# Side-chain substitutions in a minibinder against a RidA family protein

The site on this RidA family protein from Actinomycetes poses a mixed chemical problem. A β-strand offers backbone groups that need hydrogen-bond partners, while hydrophobic and charged side chains lie close together around it. All structures and binding outcomes described here were computed, not measured.

Target sequence: MSTDQIATPLGPYSHAKVGGGLIYCAGQLALDPATSEPLTHLSAKEQTTVVLDNLRTVLDGFGATFDDVLRTTVYLARLDDYASMNEAYRAAFGQLRPARATIEVSALLGGLAVEIDAVAVAPKHGHNA

Starting binder (82 residues): HLSPADQAALVRIRELLVVYKRQRDADAASGAGFGRPRLIIEDHPAPDDDDATYTVFARDRSITLNAREFEIFLAAIKEVNQ

Modelled complex:
Amino acid sequence: MSTDQIATPLGPYSHAKVGGGLIYCAGQLALDPATSEPLTHLSAKEQTTVVLDNLRTVLDGFGATFDDVLRTTVYLARLDDYASMNEAYRAAFGQLRPARATIEVSALLGGLAVEIDAVAVAPKHGHNA
Amino acid sequence: HLSPADQAALVRIRELLVVYKRQRDADAASGAGFGRPRLIIEDHPAPDDDDATYTVFARDRSITLNAREFEIFLAAIKEVNQ
């Protein structure tokens, strides 16, 4: 479920900031991009697809793509969801292999199953290169 | 019947899962565990997926598992979480 719209941040933060030639992306959750509602009825696999679509939208705003991602961190409310998350993750990244850590946490905002952040290389500002 | 290699892996995995279970149980009892990860898995990919390794951290412990051992780990974590 892909969209170019992104949910309003749930707190006092930006979706991403640029510094030192890198894009530091805030963690994305499976929020409805139009309403910001947590999509808790979705499976971990489906939530991962939404999360990665949201991340793609954030990166697109900086002219970056998944090719530019150096590292992701995946946060799971339940490590039982690792395989389901990984299935959607593999579908989204294809042959790309950014560095990755997967972390089980005690809870995620909104009772959601998956959150993913990223660090990517920032493209040059409209330069020929 | 597990192979000798699988049995050795399970011993290492079981030791790490004791630490994980203690933290999980402590978080449930106190309600105070927010912001501290219970487990961290770092992927170490290889050109052949069968050669990939995974380093799993629980508090002050870590183990590095090959792909087969990681499958055993995932099955063991599911049992602990039942």
């Amino acid at each position: 479920m892909s969209t170019d719209q992104i949910a309003t941040p749930l707190g006092p933060y930006s979706h991403a900031k640029v510094g030192g030639g890198l894009i530091y992306c805030a963690g994305q959750l499976a929020l409805d991009p139009a309403t910001s509602e947590p999509l808790t009825h979705l499976s971990a696999k489906e939530q991962t697809t939404v999360v990665l679509d949201n991340l793609r939208t954030v990166l697109d705003g900086f002219g970056a793509t998944f090719d530019d991602v150096l590292r992701t961190t995946v946060y799971l409310a339940r490590l039982d969801d690792y395989a389901s998350m990984n299935e959607a993750y593999r579908a989204a990244f294809g042959q790309l292999r950014p560095a990755r850590a997967t972390i089980e946490v005690s809870a995620l905002l909104g009772g959601l199953a998956v959150e993913i952040d990223a660090v990517a290389v920032a493209p040059k500002h409209g330069h020929n290169a | 019947h597990l192979s000798p290699a699988d049995q050795a892996a399970l011993v290492r995995i079981r030791e790490l899962l004791v630490v994980y279970k203690r933290q999980r149980d402590a978080d449930a009892a106190s309600g105070a565990g927010f912001g501290r990860p219970r487990l961290i898995i770092e992927d170490h990919p290889a050109p052949d997926d069968d050669d990939a390794t995974y380093t799993v951290f629980a508090r002050d412990r870590s183990i590095t598992l090959n792909a087969r051992e990681f499958e055993i780990f995932l099955a063991a974590i599911k049992e602990v979480n039942q």

At the start, the binder's first strand paired with the target strand running from Arg100 to Glu104, and its second helix lay against target Leu79, Asp80 and Tyr82. Each variant was made from the running best and compared with it.

## 1. Ile41 to Val, Phe70 to Gly

With Ile41 to Val and Phe70 to Gly, predicted affinity worsened. Both original residues had touched target Tyr82, and Ile41 also met target Leu79. Trimming both may have left this hydrophobic patch poorly covered, although the variant could not be placed reliably.

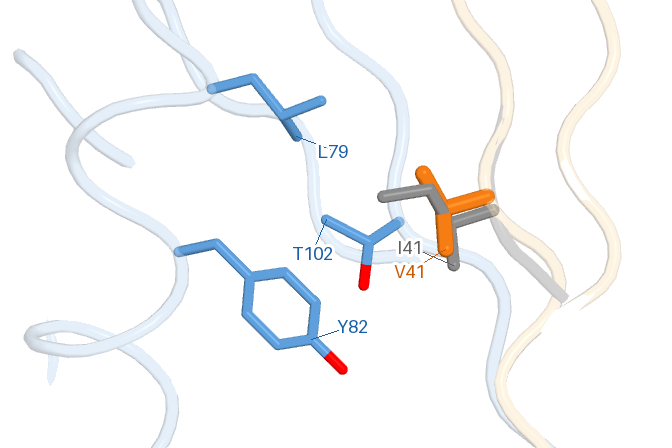
Ile41 to Val near target Leu79, Tyr82 and Thr102, with the old side chain gray, the new one orange and target residues blue. Here and below, any dashes link polar atoms that lie close in one sampled model; the description keeps to bonds found in a majority of the models.

## 2. Glu42 to Asp, Asp43 to Pro, Phe73 to Asp

Glu42 to Asp, Asp43 to Pro and Phe73 to Asp lowered predicted affinity sharply. No dependable binding mode emerged. Glu42 had only grazed the target, but Asp43 had made backbone and ionic bonds to target Arg100, and Phe73 had covered target Leu79. Proline lacks both charge and a backbone NH, and aspartate suits a leucine neighbor poorly, so either could have contributed.

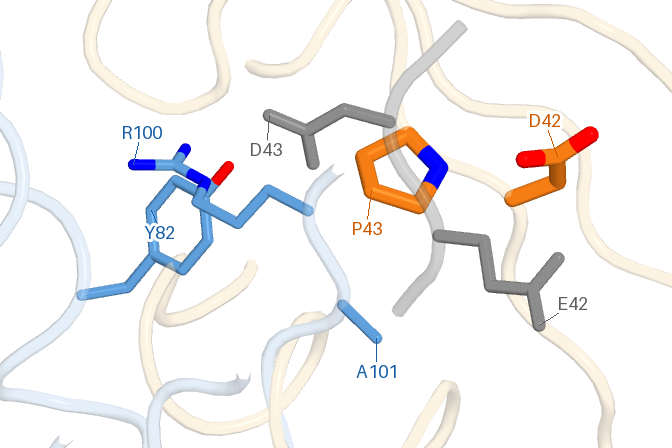
Asp43 to Pro and Glu42 to Asp, overlaid on the earlier pose, near target Tyr82, Arg100 and Ala101.

## 3. Ile40 to Asn

Ile40 to Asn left predicted binding level with the running best. Asparagine still rested against target Ile103, suggesting that this strand position tolerated a polar residue. Binder Arg36 gained backbone hydrogen bonds to target Ser106, without net benefit.

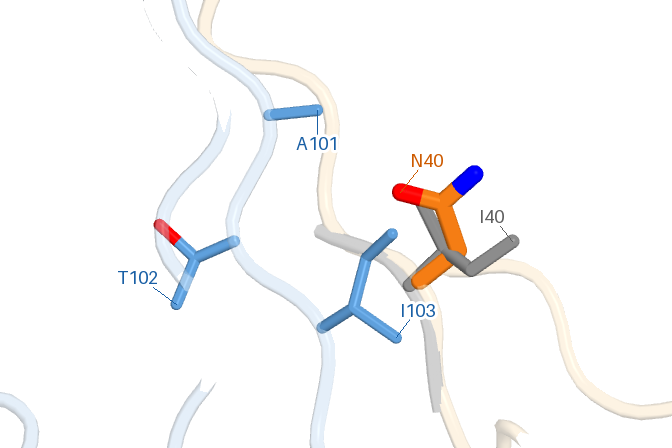
Ile40 to Asn beside target Ala101, Thr102 and Ile103.

## 4. Arg38 to Lys, Ile41 to Met, Phe70 to Met

The variant with Arg38 to Lys, Ile41 to Met and Phe70 to Met was predicted to bind worse. Arg38 had formed a salt bridge with target Glu104, and the other two had flanked target Tyr82. The replacements kept charge and hydrophobicity, so shape may have mattered, but the pose was too uncertain to show how.

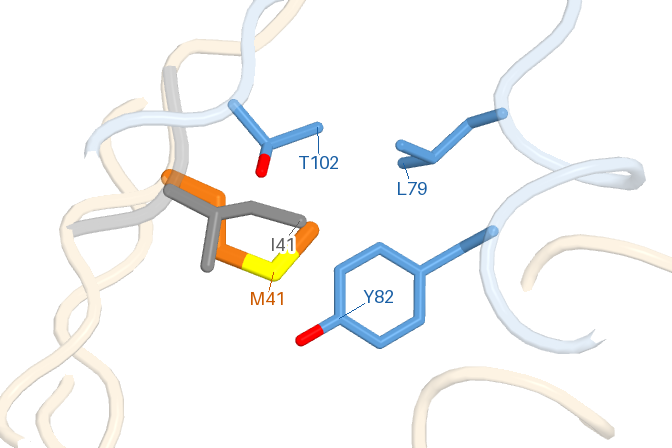
Ile41 to Met near target Leu79, Tyr82 and Thr102.

## 5. Ile41 to Thr, Asp43 to Val

Under Ile41 to Thr and Asp43 to Val, computed affinity went down. Threonine made a hydrophobic strand position more polar, and valine could not replace the salt bridge to target Arg100. Both are plausible costs, though no trustworthy pose was obtained.

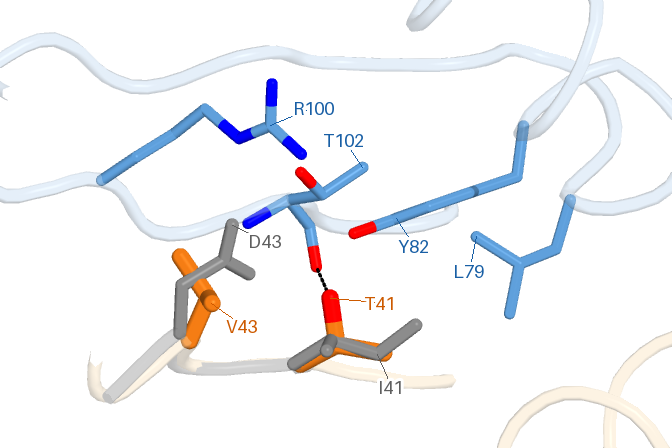
Ile41 to Thr and Asp43 to Val near target Leu79, Tyr82, Arg100 and Thr102.

## 6. Pro37 to Tyr, Glu42 to Lys, Leu74 to Tyr

Modeling suggested that, with Pro37 to Tyr, Glu42 to Lys and Leu74 to Tyr, the binder lost affinity. Its placement became uncertain. Pro37 had touched target Ile103, and Leu74 target Tyr82. The larger rings may have fitted poorly, or lysine may have been unwelcome near target Arg100.

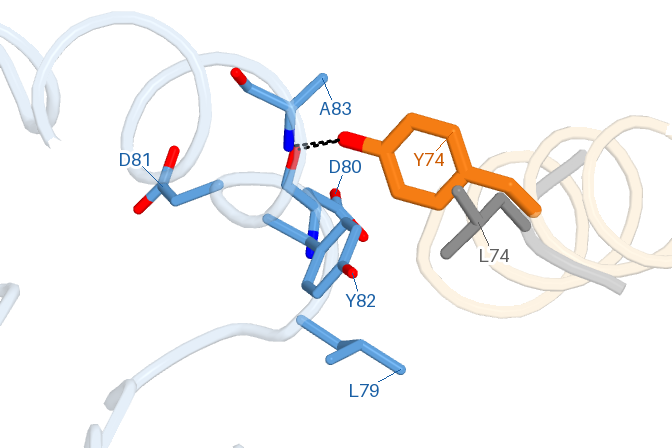
Leu74 to Tyr beside target residues Leu79 to Ala83.

## 7. Tyr20 to Lys, Pro37 to Glu, Leu74 to Ile

With Tyr20 to Lys, Pro37 to Glu and Leu74 to Ile, predicted affinity worsened. Tyr20, in the first helix, had hydrogen-bonded to target Glu104 and lain against it. Lysine offered a complementary charge but no ring, while the other substitutions altered nonpolar contacts. Without a reliable complex, the cause remained open.

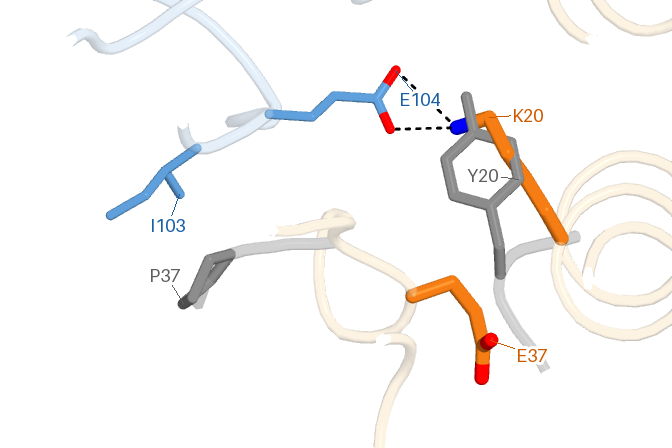
Tyr20 to Lys and Pro37 to Glu near target Ile103 and Glu104.

## 8. Pro37 to Tyr, Arg38 to Phe, Glu42 to Val

Pro37 to Tyr, Arg38 to Phe and Glu42 to Val lowered modeled affinity. No convincing pose was found. Phenylalanine could not keep the salt bridge to target Glu104, one possible cost among three simultaneous changes.

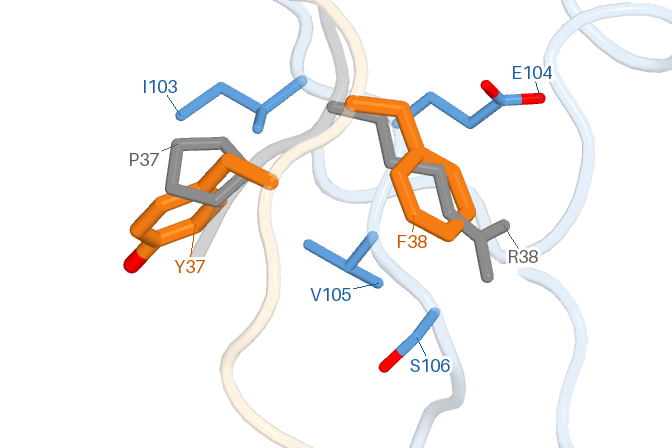
Arg38 to Phe and Pro37 to Tyr along target residues Ile103 to Ser106.

## 9. Glu15 to Lys

Glu15 to Lys left predicted binding flat. Neither residue at this first-helix position touched the target consistently, which probably explains why charge reversal was tolerated.

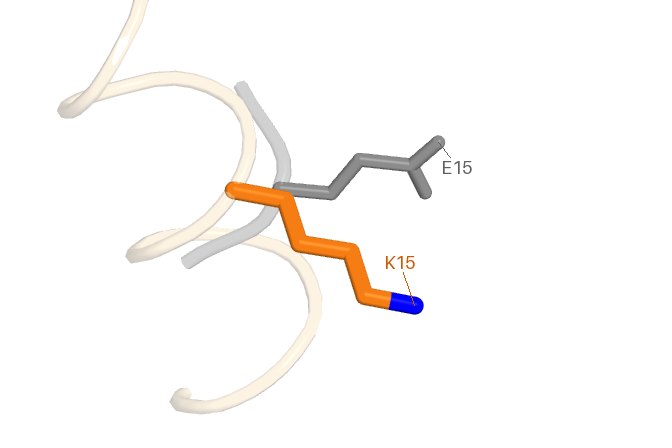
Glu15 to Lys, with no target residue near enough to be drawn.

## 10. Pro37 to Leu, Ile77 to Val

The variant with Pro37 to Leu and Ile77 to Val showed neither predicted gain nor loss. Both replacements were nonpolar and kept their partners, target Ile103 and Leu79 respectively. Binder Arg36 again acquired backbone bonds to target Ser106.

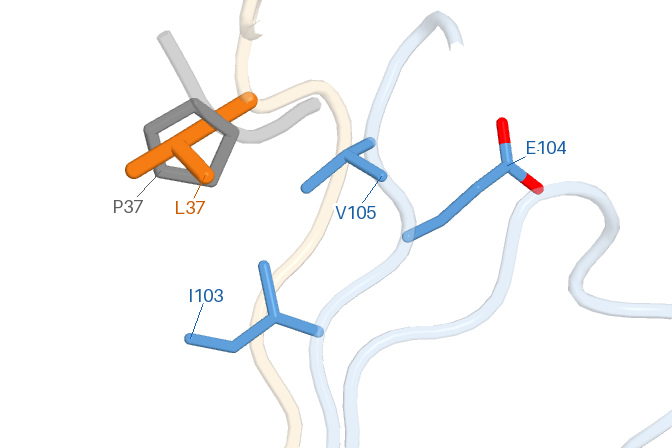
Pro37 to Leu beside target Ile103, Glu104 and Val105.

## 11. Asn81 to Leu

Under Asn81 to Leu, computed affinity held steady. This second-helix position lost its hydrogen bond to target Asp80 but stayed in contact. Binder Arg24 gained a salt bridge to target Glu104 while approaching the like-charged target Arg78, changes that may have offset each other.

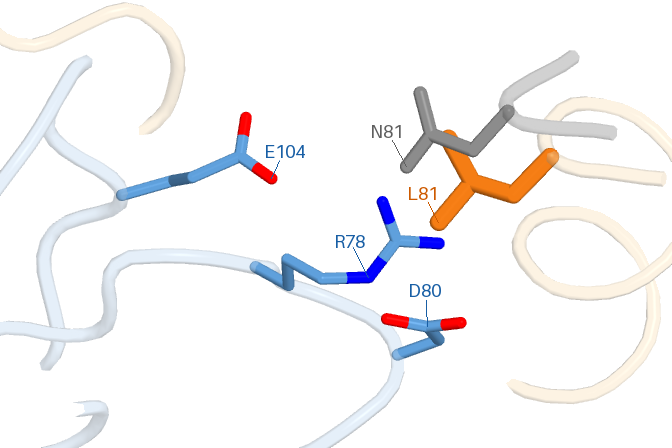
Asn81 to Leu, shown with target Arg78, Asp80 and Glu104.

## 12. Gly35 to Tyr, Arg36 to Ser

Modeling suggested that, with Gly35 to Tyr and Arg36 to Ser, the binder gained greatly in affinity. This became the running best. Neither loop position had previously held a steady contact. Tyr35 now paired its backbone with target Ala107, lay against target Leu108, Leu109 and Glu115, and hydrogen-bonded to that glutamate. Ser36 made backbone bonds to target Ser106, and binder Phe34 reached both leucines, while binder Pro37 left target Ile103.

Tyrosine suits such a surface, offering a ring to the leucines and a hydroxyl to the carboxylate. Similar bonds from position 36 had brought no gain in variants 3 and 10, which points toward Tyr35 without isolating it.

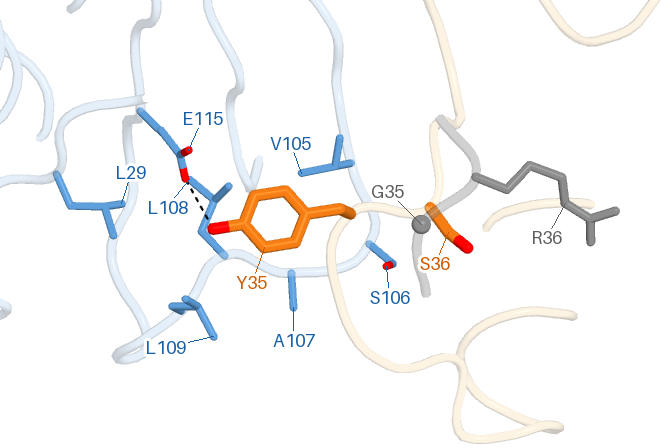
Gly35 to Tyr and Arg36 to Ser near target Ser106, Ala107, Leu108, Leu109 and Glu115.

## 13. Asp43 to Glu

With Asp43 to Glu, predicted affinity improved, and the substitution was carried forward. Glutamate kept the backbone bond and salt bridge to target Arg100, and its extra methylene apparently gave it the reach to hydrogen-bond with target Tyr82 and Thr102. Next door, binder Glu42 gained a salt bridge to target Arg71.

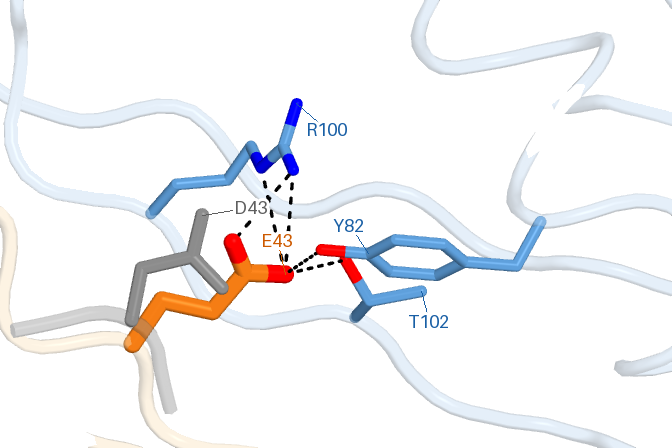
Asp43 to Glu among target Tyr82, Arg100 and Thr102.

## 14. Glu42 to Phe

Glu42 to Phe lowered predicted affinity sharply. The ring touched target Ala101, but the salt bridge to target Arg71 vanished. Binder Glu43 also lost its packing against target Tyr82 and its hydrogen bond to target Thr102. A small nonpolar contact apparently could not replace this polar network.

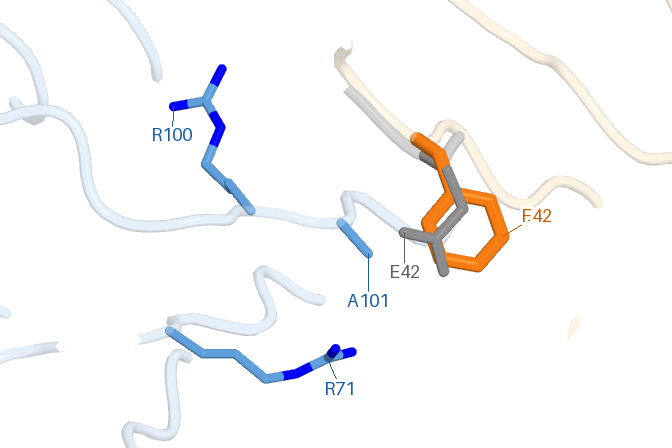
Glu42 to Phe near target Arg71, Arg100 and Ala101.

## 15. Ile41 to Val, Thr64 to Asp

Ile41 to Val with Thr64 to Asp left predicted binding about level. Valine lost contact with target Leu79 but kept its backbone bond and packing with target Thr102. Position 64, in the third strand, remained outside the interface. This tolerance hints that Phe70 to Gly was the costly change in variant 1, although the background differed.

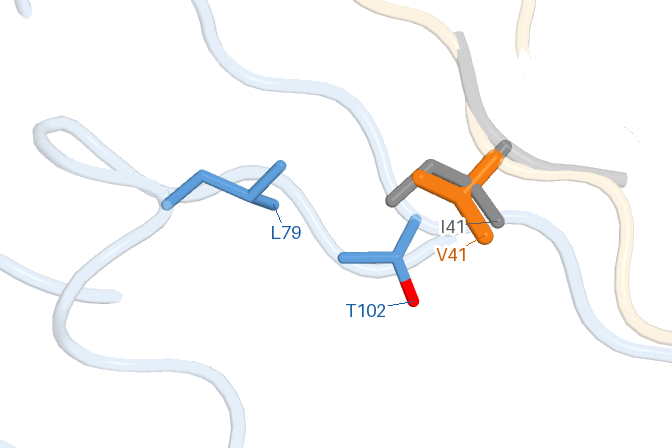
Ile41 to Val near target Leu79 and Thr102.

## 16. Tyr35 to Gly, Ile41 to Val, Glu43 to Asp

The variant with Tyr35 to Gly, Ile41 to Val and Glu43 to Asp was predicted to bind far worse. Position 35 disengaged, binder Phe34 left target Leu108 and Leu109, and binder Ser36 lost its backbone pairing with target Ser106. Asp43 still bonded to target Arg100 and Tyr82, but not Thr102. Since Val41 had just been tolerated, the two reversions probably caused the loss.

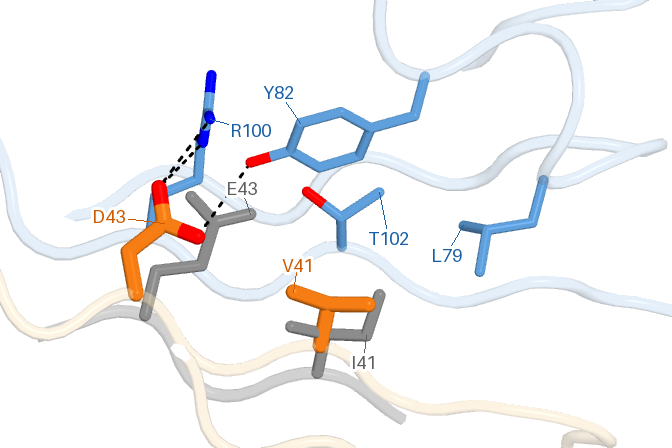
Glu43 to Asp and Ile41 to Val near target Leu79, Tyr82, Arg100 and Thr102.

## 17. Gly33 to Pro, Phe34 to Ile, Ile77 to Leu

Under Gly33 to Pro, Phe34 to Ile and Ile77 to Leu, computed affinity went up, giving a new running best. Pro33 kept a backbone bond to target Ser106, and binder Tyr35 gained one. Ile34 touched target Ala107 and Leu109 but no longer Leu108, while Leu77 stayed on target Leu79. Proline may have stiffened the loop, but these modest contact changes did not clearly explain the gain.

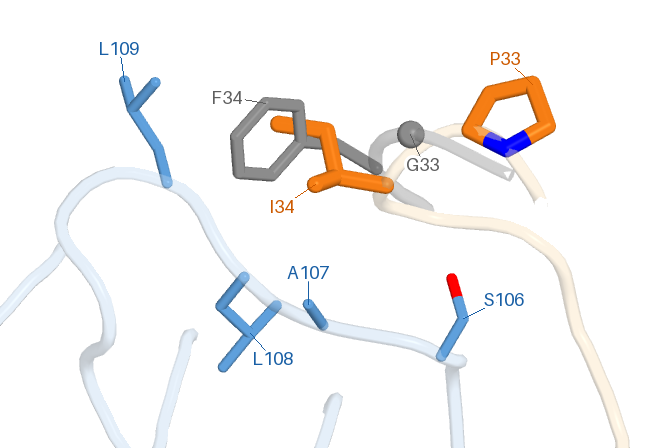
Phe34 to Ile and Gly33 to Pro along target residues Ser106 to Leu109.

## 18. Tyr35 to Val, Leu39 to Ile

Modeling suggested that, with Tyr35 to Val and Leu39 to Ile, the binder lost much of its affinity. Ile39 preserved the contacts with target Leu79 and Glu104. Val35 made no lasting contact, and binder Pro33, Ile34 and Ser36 each lost interactions. Valine, short and lacking a hydroxyl, was probably unable to anchor the loop.

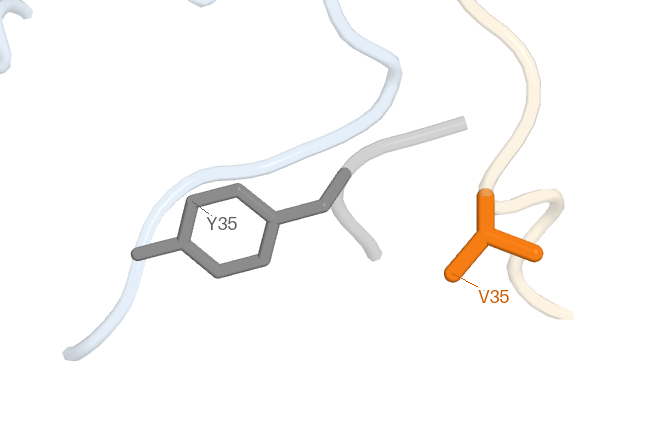
Tyr35 to Val, with the old binder overlaid on the new pose and no target residue near enough to be drawn.

## 19. Asp6 to Glu, Ile41 to Val, Asp50 to Ala

With Asp6 to Glu, Ile41 to Val and Asp50 to Ala, predicted affinity was maintained, and the running best stood. Positions 6 and 50 did not engage the target, and valine reproduced isoleucine's contacts with target Leu79 and Thr102.

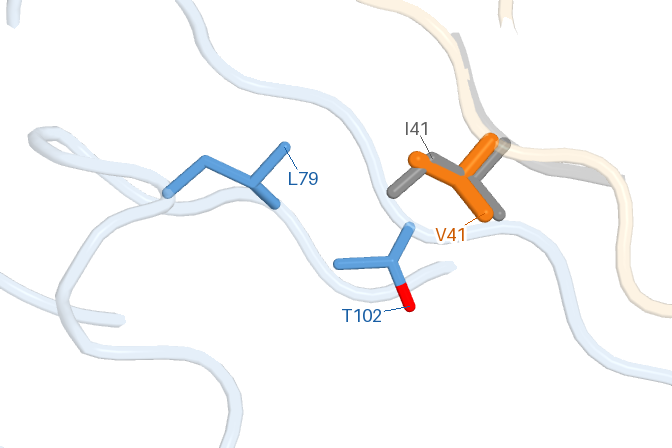
Ile41 to Val beside target Leu79 and Thr102.

## What the predictions favor

Variant 17 was the best overall, with a confidently modeled interface and far better predicted binding than the start. It carried Pro33, Ile34, Tyr35, Ser36, Glu43 and Leu77.

Final sequence: HLSPADQAALVRIRELLVVYKRQRDADAASGAPIYSPRLIIEEHPAPDDDDATYTVFARDRSITLNAREFEIFLAALKEVNQ

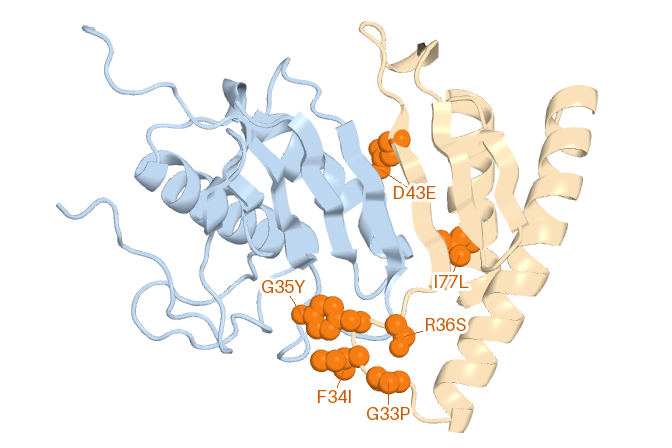
The final complex, with the target pale blue, the binder pale orange and side chains that differ from the start as orange spheres.

The predictions favored a strand paired with target Arg100 to Glu104, extended by a loop bonded to target Ser106 and Ala107. Within that loop, they favored tyrosine at binder position 35, against target Leu108, Leu109 and Glu115, with a hydrophobic neighbor at 34. They also favored glutamates at binder positions 42 and 43, facing target Arg71 and Arg100, with the latter long enough to reach target Thr102.

Nonpolar residues at binder positions 39, 41, 70, 73, 74 and 77 covered the surface around target Leu79 and Tyr82, with valine tolerated at 41 and 77. Binder Tyr20 and Arg38 engaged target Glu104, and binder Asp49 paired with target Arg90 and Arg97, though none was tested alone. Binder positions 15, 40 and 81 each accepted a change of chemistry.

The clearest things to avoid were a small side chain at binder position 35 and an aromatic in place of binder Glu42. Evidence from combined substitutions also argued against removing the acid at binder position 43 or disturbing the hydrophobic face of the second helix.